# Side-chain replacements in a nanobody against a Bacteroides helix-turn-helix transcriptional regulator

Target sequence: MDWNFISTVKRHVENNIDNQSFNVETLCSLMGMSRTSFYNKLKSLTDQAPADYIRLIRLEYAIRLLKEGEHNITEISEMTGFNDARYFRQVFKKHFNVSPSQYGKKIREHR

Starting nanobody (VHH): EVQLVESGGGVVQPGGSLRLSCVASRITISGNIMAWYRQTPGNQRDWLATIFGDDLTIYADSVKGRFTVSRDNAKNTVYLQMNSLRPEDTALYYCRDVLFNYWGQGTLVTVSS

The predicted pose of the binder on its target:
């Protein structure tokens, strides 16, 4: 049951991945839940606040786009709803300890 | 609740080897981005290595060539093989699910003659 909750959250975020106006309020509305109920359920399942969870899903999606190799870093930052490519690079490197371009290069070298 | 449990730490002489394990429960690590860190007293956790969902690996310069990260999806386990250990590798070693920020409790490695 809770597996379905998480997969539904991820689906909603991914369906709106490039929409910078997509936020916790929109997500709660799509889930048919109050902010309090949604926060409590998500926090209990993932130990993440909703805004942080949206950002993490965007980063996961960006990894997939980098792996496909069809888009440059600026395009990927826009396609995943980040403010700009510089902010995207900083957040990506903070989480993965490698820049998006370095990750893309390593993927191509290790087919 | 999600748990990551590290094991395999211990006391070893310089030049020795250890293999650390990180067993996950309540999540599947297949396809997940997992990382190893270490921490000495009074310092922040230092990143050592990351294994990506497609098993691509990256390493910090301080451990490159000596440490190898790997994964066994059937055992839901990530490994850190540590070779040519030095006294400066003495630390508490942590496993992490990078995207969802789950951490283990750590396993202590002591390298001393």
């Amino acid at each position: 049951m809770d597996w379905n909750f998480i997969s539904t959250v991820k689906r909603h975020v991914e369906n709106n991945i490039d929409n910078q106006s997509f936020n916790v309020e929109t997500l709660c509305s799509l889930m048919g839940m109050s902010r309090t109920s949604f926060y409590n359920k998500l926090k209990s399942l993932t130990d993440q606040a909703p805004a942080d969870y949206i950002r993490l899903i965007r980063l996961e999606y960006a990894i997939r786009l980098l792996k496909e190799g069809e888009h440059n870093i600026t395009e990927i930052s826009e396609m995943t709803g980040f403010n700009d490519a510089r902010y995207f690079r900083q957040v990506f490197k903070k989480h993965f300890n490698v820049s998006p371009s370095q990750y893309g290069k390593k993927i191509r070298e290790h087919r | 609740e999600v748990q990551l449990v590290e094991s395999g730490g211990g006391v070893v002489q310089p030049g020795g080897s250890l293999r650390l394990s990180c067993v996950a429960s309540r999540i599947t690590i297949s396809g997940n981005i997992m990382a190893w860190y270490r921490q000495t007293p009074g310092n922040q956790r230092d990143w050592l290595a990351t294994i990506f969902g497609d098993d691509l690996t990256i390493y910090a310069d301080s451990v490159k060539g000596r440490f190898t990260v790997s994964r066994d999806n059937a055992k839901n386990t990530v490994y850190l093989q540590m070779n040519s250990l030095r006294p400066e590798d003495t630390a508490l070693y942590y496993c992490r699910d990078v995207l969802f920020n789950y951490w283990g409790q750590g396993t202590l490695v002591t390298v001393s003659s």

The site on the regulator was largely helical. The binder's CDR2 lay against target I63, K67, F96, V98 and the helix running from Y103 to H110, while CDR3 met target Y53, L56, E60 and F96. CDR1 also reached target F96, and framework residue W47 rested on target N97.

All structures and effects on binding came from computational prediction, not measurement. Residues are numbered sequentially along each chain, not by an antibody scheme. Each step made one replacement in the binder and was compared with the parent, the best design up to that point.

## Step 1: I33L

Binder I33, in CDR1, lay against target F96. Leucine here gave a poorer predicted binder and was not kept. The variant could not be placed reliably, so no contacts explain the loss, although the difference between isomers suggests that shape mattered.

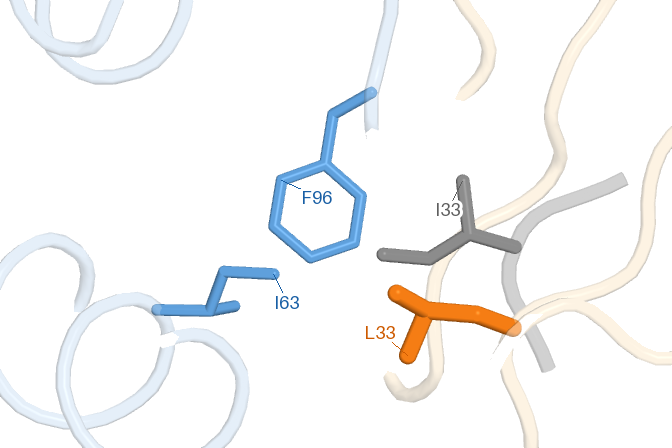
I33L beside target I63 and F96, with the old side chain in gray, the new one in orange and target residues in blue. The close-ups each come from a single predicted structure, whose polar contacts are dashed; a bond that most other predictions lack is treated as absent in the text.

## Step 2: I58V

In CDR2, I58 contacted target V98 and K106. Shortening it to valine left predicted binding about the same, and the parent stayed. Valine reached the same residues, and hydrogen bonds appeared from binder D54 to target Y103 and from the binder L99 backbone to target Q48. The extra methyl group of isoleucine seemed dispensable.

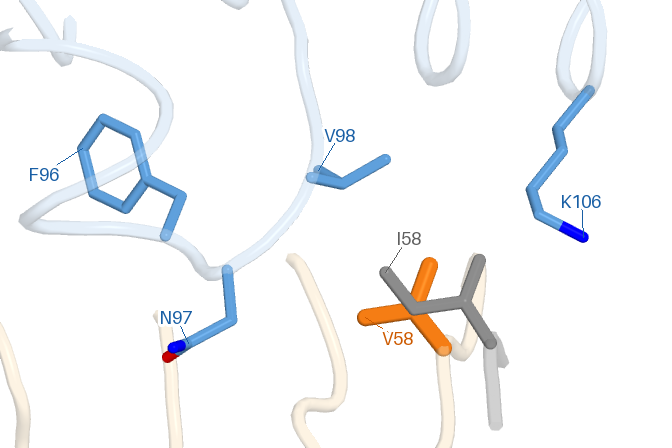
I58V with target F96, N97, V98 and K106.

## Step 3: F52V

The ring of CDR2 residue F52 sat among target I63, F96 and Y103. The valine variant performed on a par with the parent in silico and was not adopted. Valine retained target I63 and F96 but not Y103, and the binder shifted. Binder I33 and W47 lost contacts, while D54 formed a salt bridge with target K67 and binder L56 moved onto target I63 and F96. This rearrangement may have compensated for the missing ring.

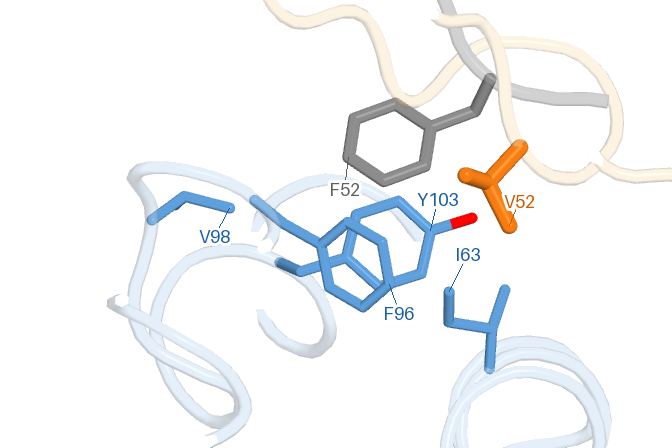
F52V with target I63, F96, V98 and Y103.

## Step 4: F100T

F100, in CDR3, leaned on target Y53. Threonine made little difference to predicted binding, so the parent was retained. The new side chain only grazed target T46, which suggests that the original aromatic contact contributed little.

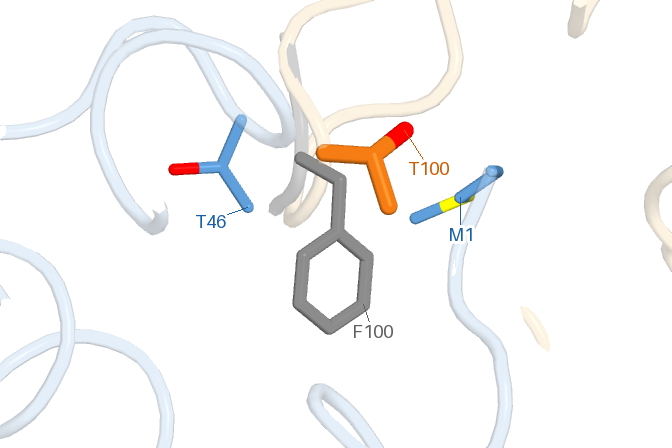
F100T near target M1 and T46, with the old binder superimposed on the new pose.

## Step 5: F52I

Isoleucine next replaced binder F52 and its contacts with target I63, F96 and Y103. The result was a large predicted loss, and F52 stayed. No dependable pose emerged. Because the similar valine had been tolerated, neither loss of the ring nor branching near the backbone is a sufficient explanation.

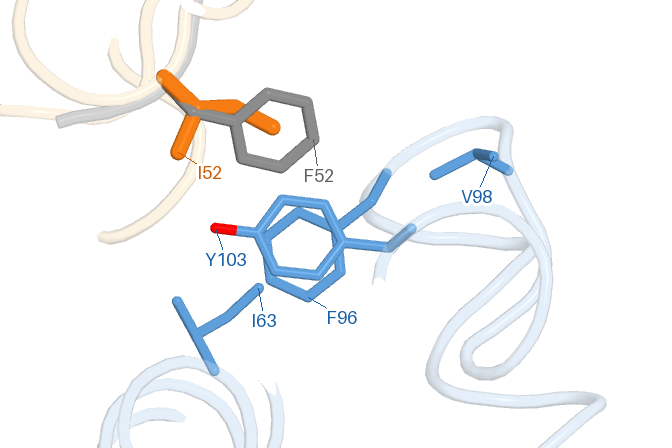
F52I superimposed on the parent's pose, with target I63, F96, V98 and Y103.

## Step 6: Y102V

At the end of CDR3, Y102 brushed target L45 and T46. Valine was predicted to leave binding essentially unchanged and was not carried forward. It made no persistent target contact, consistent with a peripheral position.

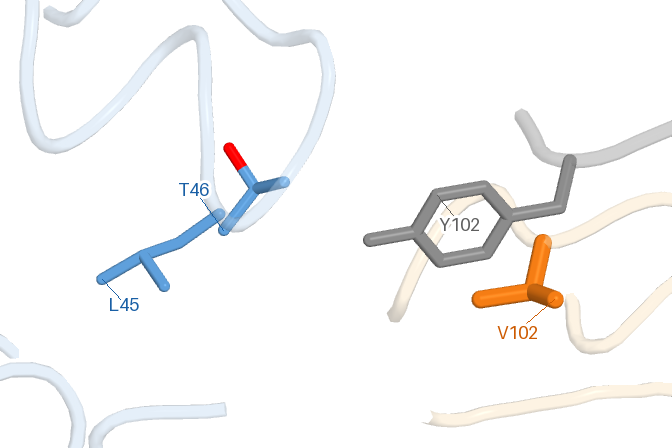
Y102V with target L45 and T46.

## Step 7: L99D

CDR3 residue L99 rested against target L56 and E60. Aspartate was predicted to diminish binding sharply and was discarded. The variant had no reliable pose. A carboxylate here would probably both give up nonpolar contact with target L56 and repel target E60.

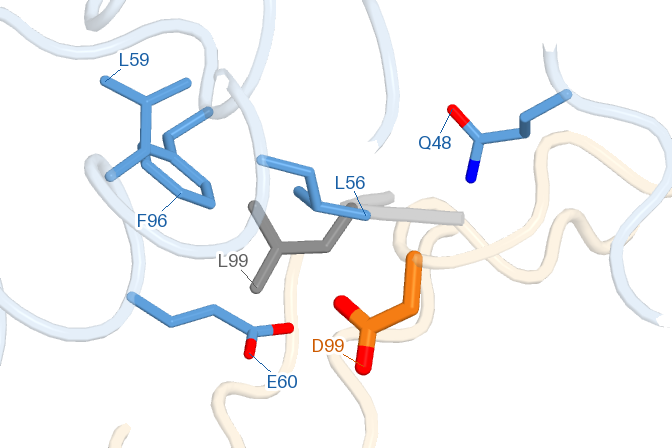
L99D with target Q48, L56, L59, E60 and F96.

## Step 8: V98M

Binder V98, also in CDR3, touched target F96. The methionine variant outperformed the starting design in silico and became the parent. M98 lay against target H95 and hydrogen-bonded to it through the binder backbone. Elsewhere, binder V2 met target W3, and binder D54 gained contact with target I107 and a backbone hydrogen bond to target H110. The longer, flexible side chain may have let the whole binder settle more favorably.

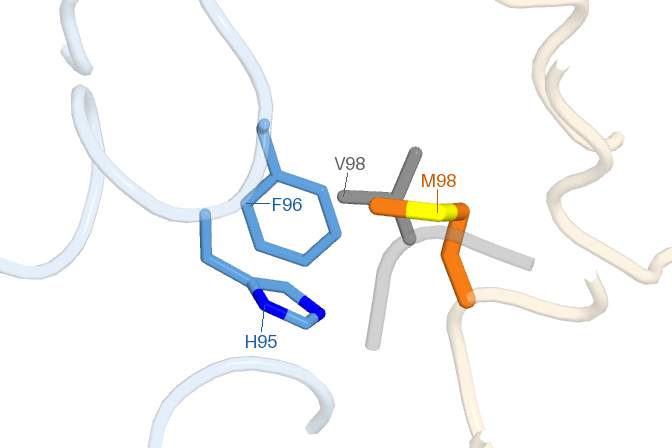
Binder V98M with target H95 and F96.

## Step 9: D54E

In the new parent, CDR2 residue D54 touched target I107 and bonded through its backbone to target H110. Glutamate produced a far poorer predicted binder and was dropped. E54 only skimmed target R64, and the pose shifted. Despite some new contacts, binder L56 lost target K106 and H110, and binder I33 lost target I63. With the charge unchanged, the added length was the likely cause.

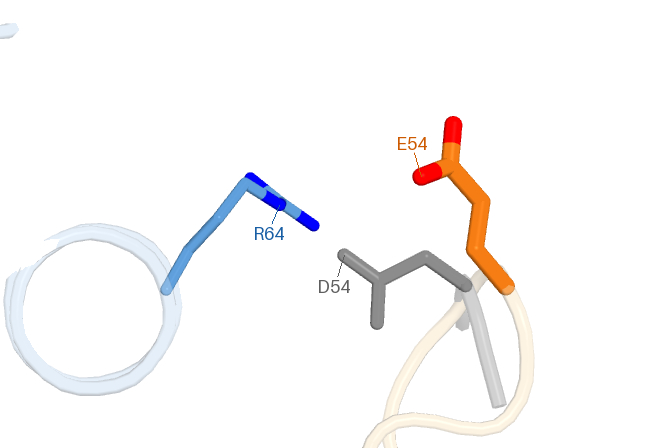
D54E near target R64, with the old binder superimposed on the new pose.

## Step 10: I58T

Binder I58 now lay against target N97 and V98. With threonine, the design underperformed in silico, and the parent stood. T58 kept only target V98, while binder V2 lost target W3 and binder L56 lost target H110. Similarly sized valine had been tolerated, albeit in the earlier parent, so the polar hydroxyl was a more plausible cause than size.

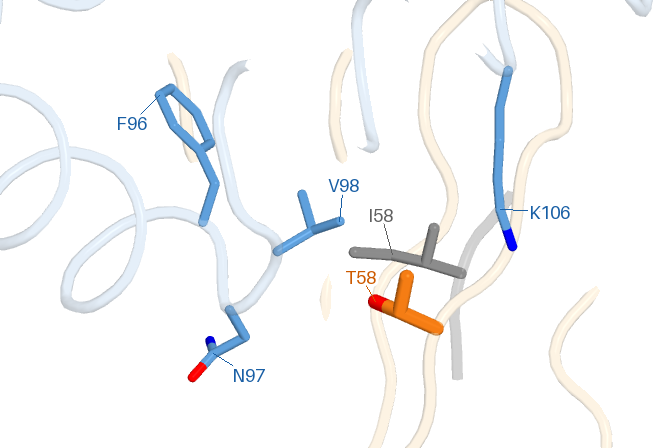
I58T with target F96, N97, V98 and K106.

## Step 11: F52R

In this parent, binder F52 rested on target Y103. Arginine brought a large predicted loss and was rejected. No convincing pose was found, but a long, charged side chain would plausibly fit badly into this mostly nonpolar patch.

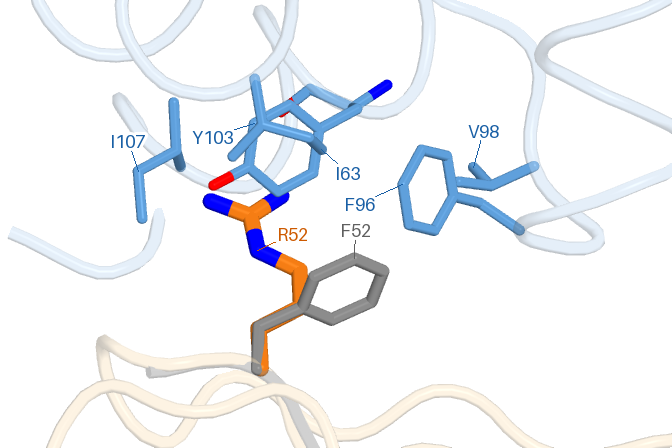
F52R superimposed on the parent's pose, with target I63, F96, V98, Y103 and I107.

## Step 12: D54L

Leucine was placed at binder D54, which contacted target I107 and H110. This variant underperformed by a wide margin in silico and was set aside. It could not be positioned with confidence. Taken with D54E, the result suggests that the position needed a short polar side chain, since neither charge alone nor a similar shape sufficed.

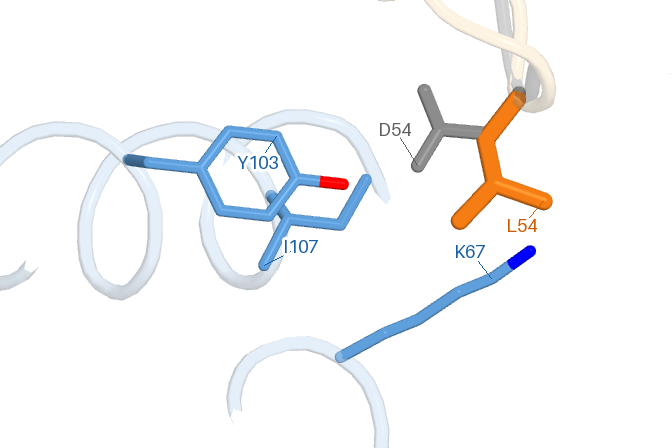
D54L superimposed on the parent's pose, with target K67, Y103 and I107.

## Step 13: F52H

Histidine replaced the binder F52 ring that lay on target Y103. It was predicted to diminish binding greatly, and phenylalanine remained. H52 contacted target I63, K67 and Y103, hydrogen-bonding to K67 and Y103, but the binder shifted. Binder D54 gained a salt bridge with target K67 while losing I107, and binder V2 and I33 also lost contacts. The added polar bonds apparently did not make up for the altered fit.

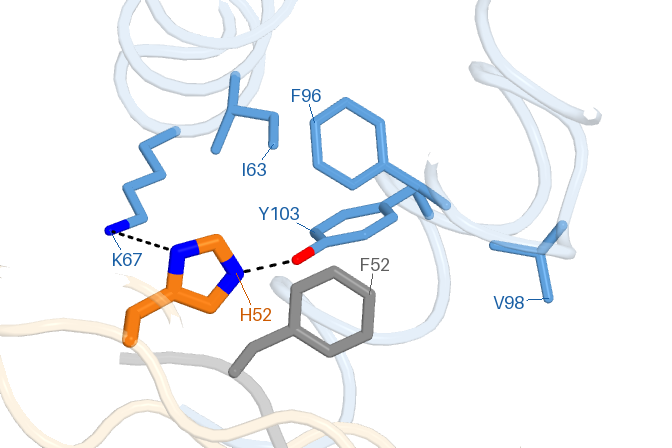
F52H with target I63, K67, F96, V98 and Y103.

## Step 14: I58F

Binder I58, next to target N97 and V98, was changed to phenylalanine. This made a better predicted binder, which became the parent and carried both V98M and I58F. The ring spanned target V98, Q102, Y103 and K106. Hydrogen bonds formed from binder Y37, D54 and the T57 backbone to target N97, Y103 and K106, respectively, although binder V2, I33 and D54 gave up some packing. The broad ring probably filled space along the target helix that smaller residues left open.

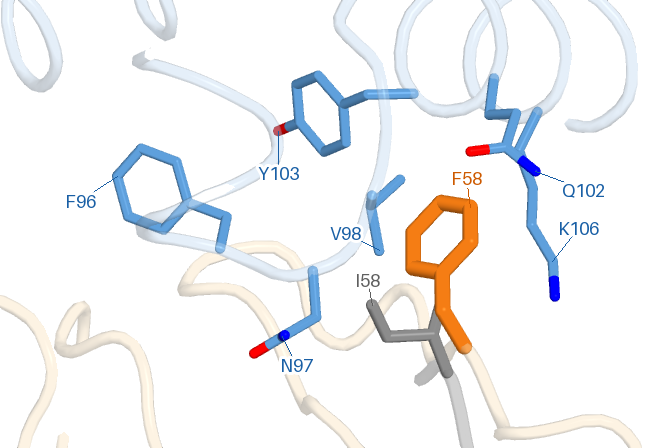
I58F with target F96, N97, V98, Q102, Y103 and K106.

## Step 15: L56S

Binder L56, in CDR2, lay along target K106, I107 and H110. A predicted loss followed its replacement by serine, so leucine stayed. S56 made only glancing contact with target Y103, K106 and I107, although binder D54 regained target I107. Serine was probably too small and polar to cover this face of the helix.

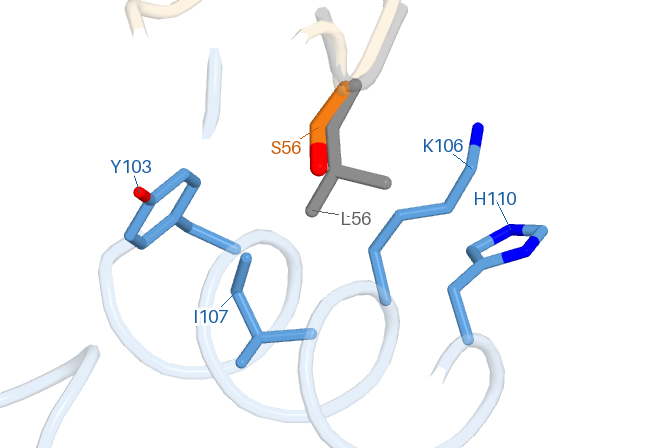
Binder L56S with target Y103, K106, I107 and H110.

## Step 16: F58L

Leucine was tried in place of binder F58, which covered target V98, Q102, Y103 and K106. The variant was a poorer predicted binder and was not kept. L58 reached only target V98 and K106, and the hydrogen bonds that had arrived with phenylalanine disappeared. This supports the inference that the ring's size and shape mattered beyond hydrophobicity alone.

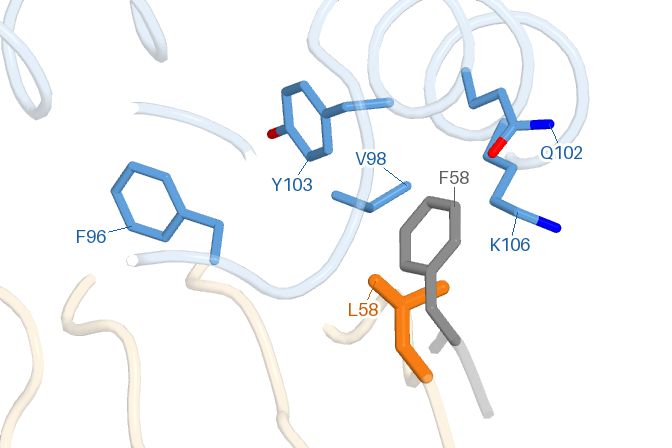
F58L with target F96, V98, Q102, Y103 and K106.

## Step 17: I33D

Binder I33, still against target F96, was changed to aspartate. The design underperformed in silico, leaving the parent in place. D33 sat close to the like-charged target E60, so repulsion and the loss of nonpolar contact probably both contributed.

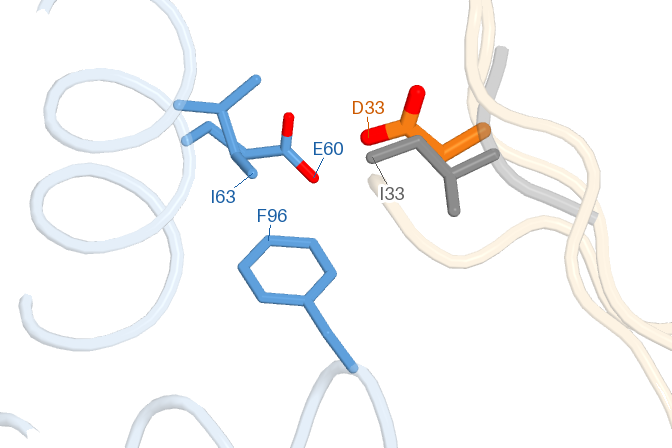
I33D with target E60, I63 and F96.

## Step 18: L99F

In this parent, binder L99 contacted only target E60. Phenylalanine was predicted to boost binding and was kept. F99 lay against target Y53, L56, I57 and E60, and its backbone hydrogen-bonded to target Q48. The larger ring seemed to cover this mostly nonpolar helical surface more fully, in keeping with the large predicted loss for aspartate.

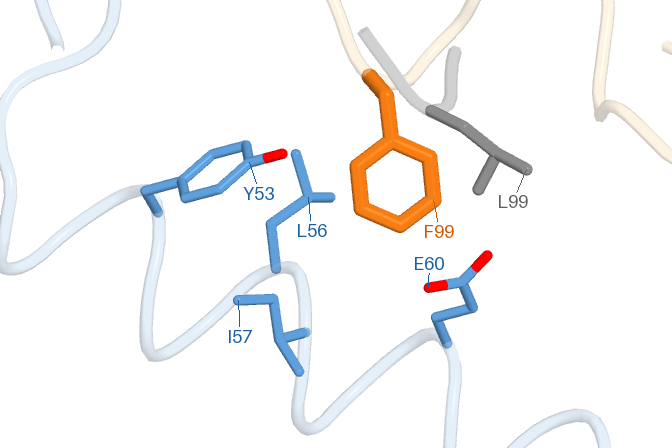
L99F with target Y53, L56, I57 and E60.

## V98M, I58F and L99F together

The best design carried V98M, I58F and L99F. It was a far better predicted binder than the starting nanobody, and its interface was modelled with confidence.

Final sequence: EVQLVESGGGVVQPGGSLRLSCVASRITISGNIMAWYRQTPGNQRDWLATIFGDDLTFYADSVKGRFTVSRDNAKNTVYLQMNSLRPEDTALYYCRDMFFNYWGQGTLVTVSS

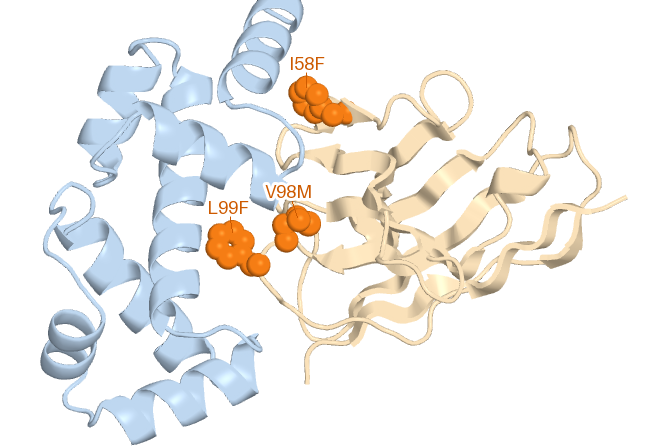
The final complex, with the target in pale blue, the binder in pale orange and the side chains changed by I58F, V98M and L99F as orange spheres.

## What the predictions favored

The predictions favored broad nonpolar coverage of the target by both CDR2 and CDR3. In CDR2, this meant phenylalanine at 58 against target V98, Q102, Y103 and K106, and leucine at 56 along target K106, I107 and H110. In CDR3, it meant methionine at 98 beside target H95 and phenylalanine at 99 over target Y53, L56, I57 and E60. Hydrogen bonds, several involving backbone atoms, accompanied this packing.

Other binder positions were best left as they began: isoleucine at 33 on target F96, aspartate at 54 beside target K67 and Y103, and phenylalanine at 52 among target I63, F96, V98 and Y103. Valine was the only tolerated alternative at 52, and it came with a shifted pose. Binder positions 100 and 102 accepted smaller residues, at least in the starting design.

The predictions disfavored acidic residues at binder 33 and 99, near target E60, as well as small polar residues at binder 56 and 58 and polar or charged ones at 52. Chemical similarity was an unreliable guide, since I33L and D54E both diminished predicted binding.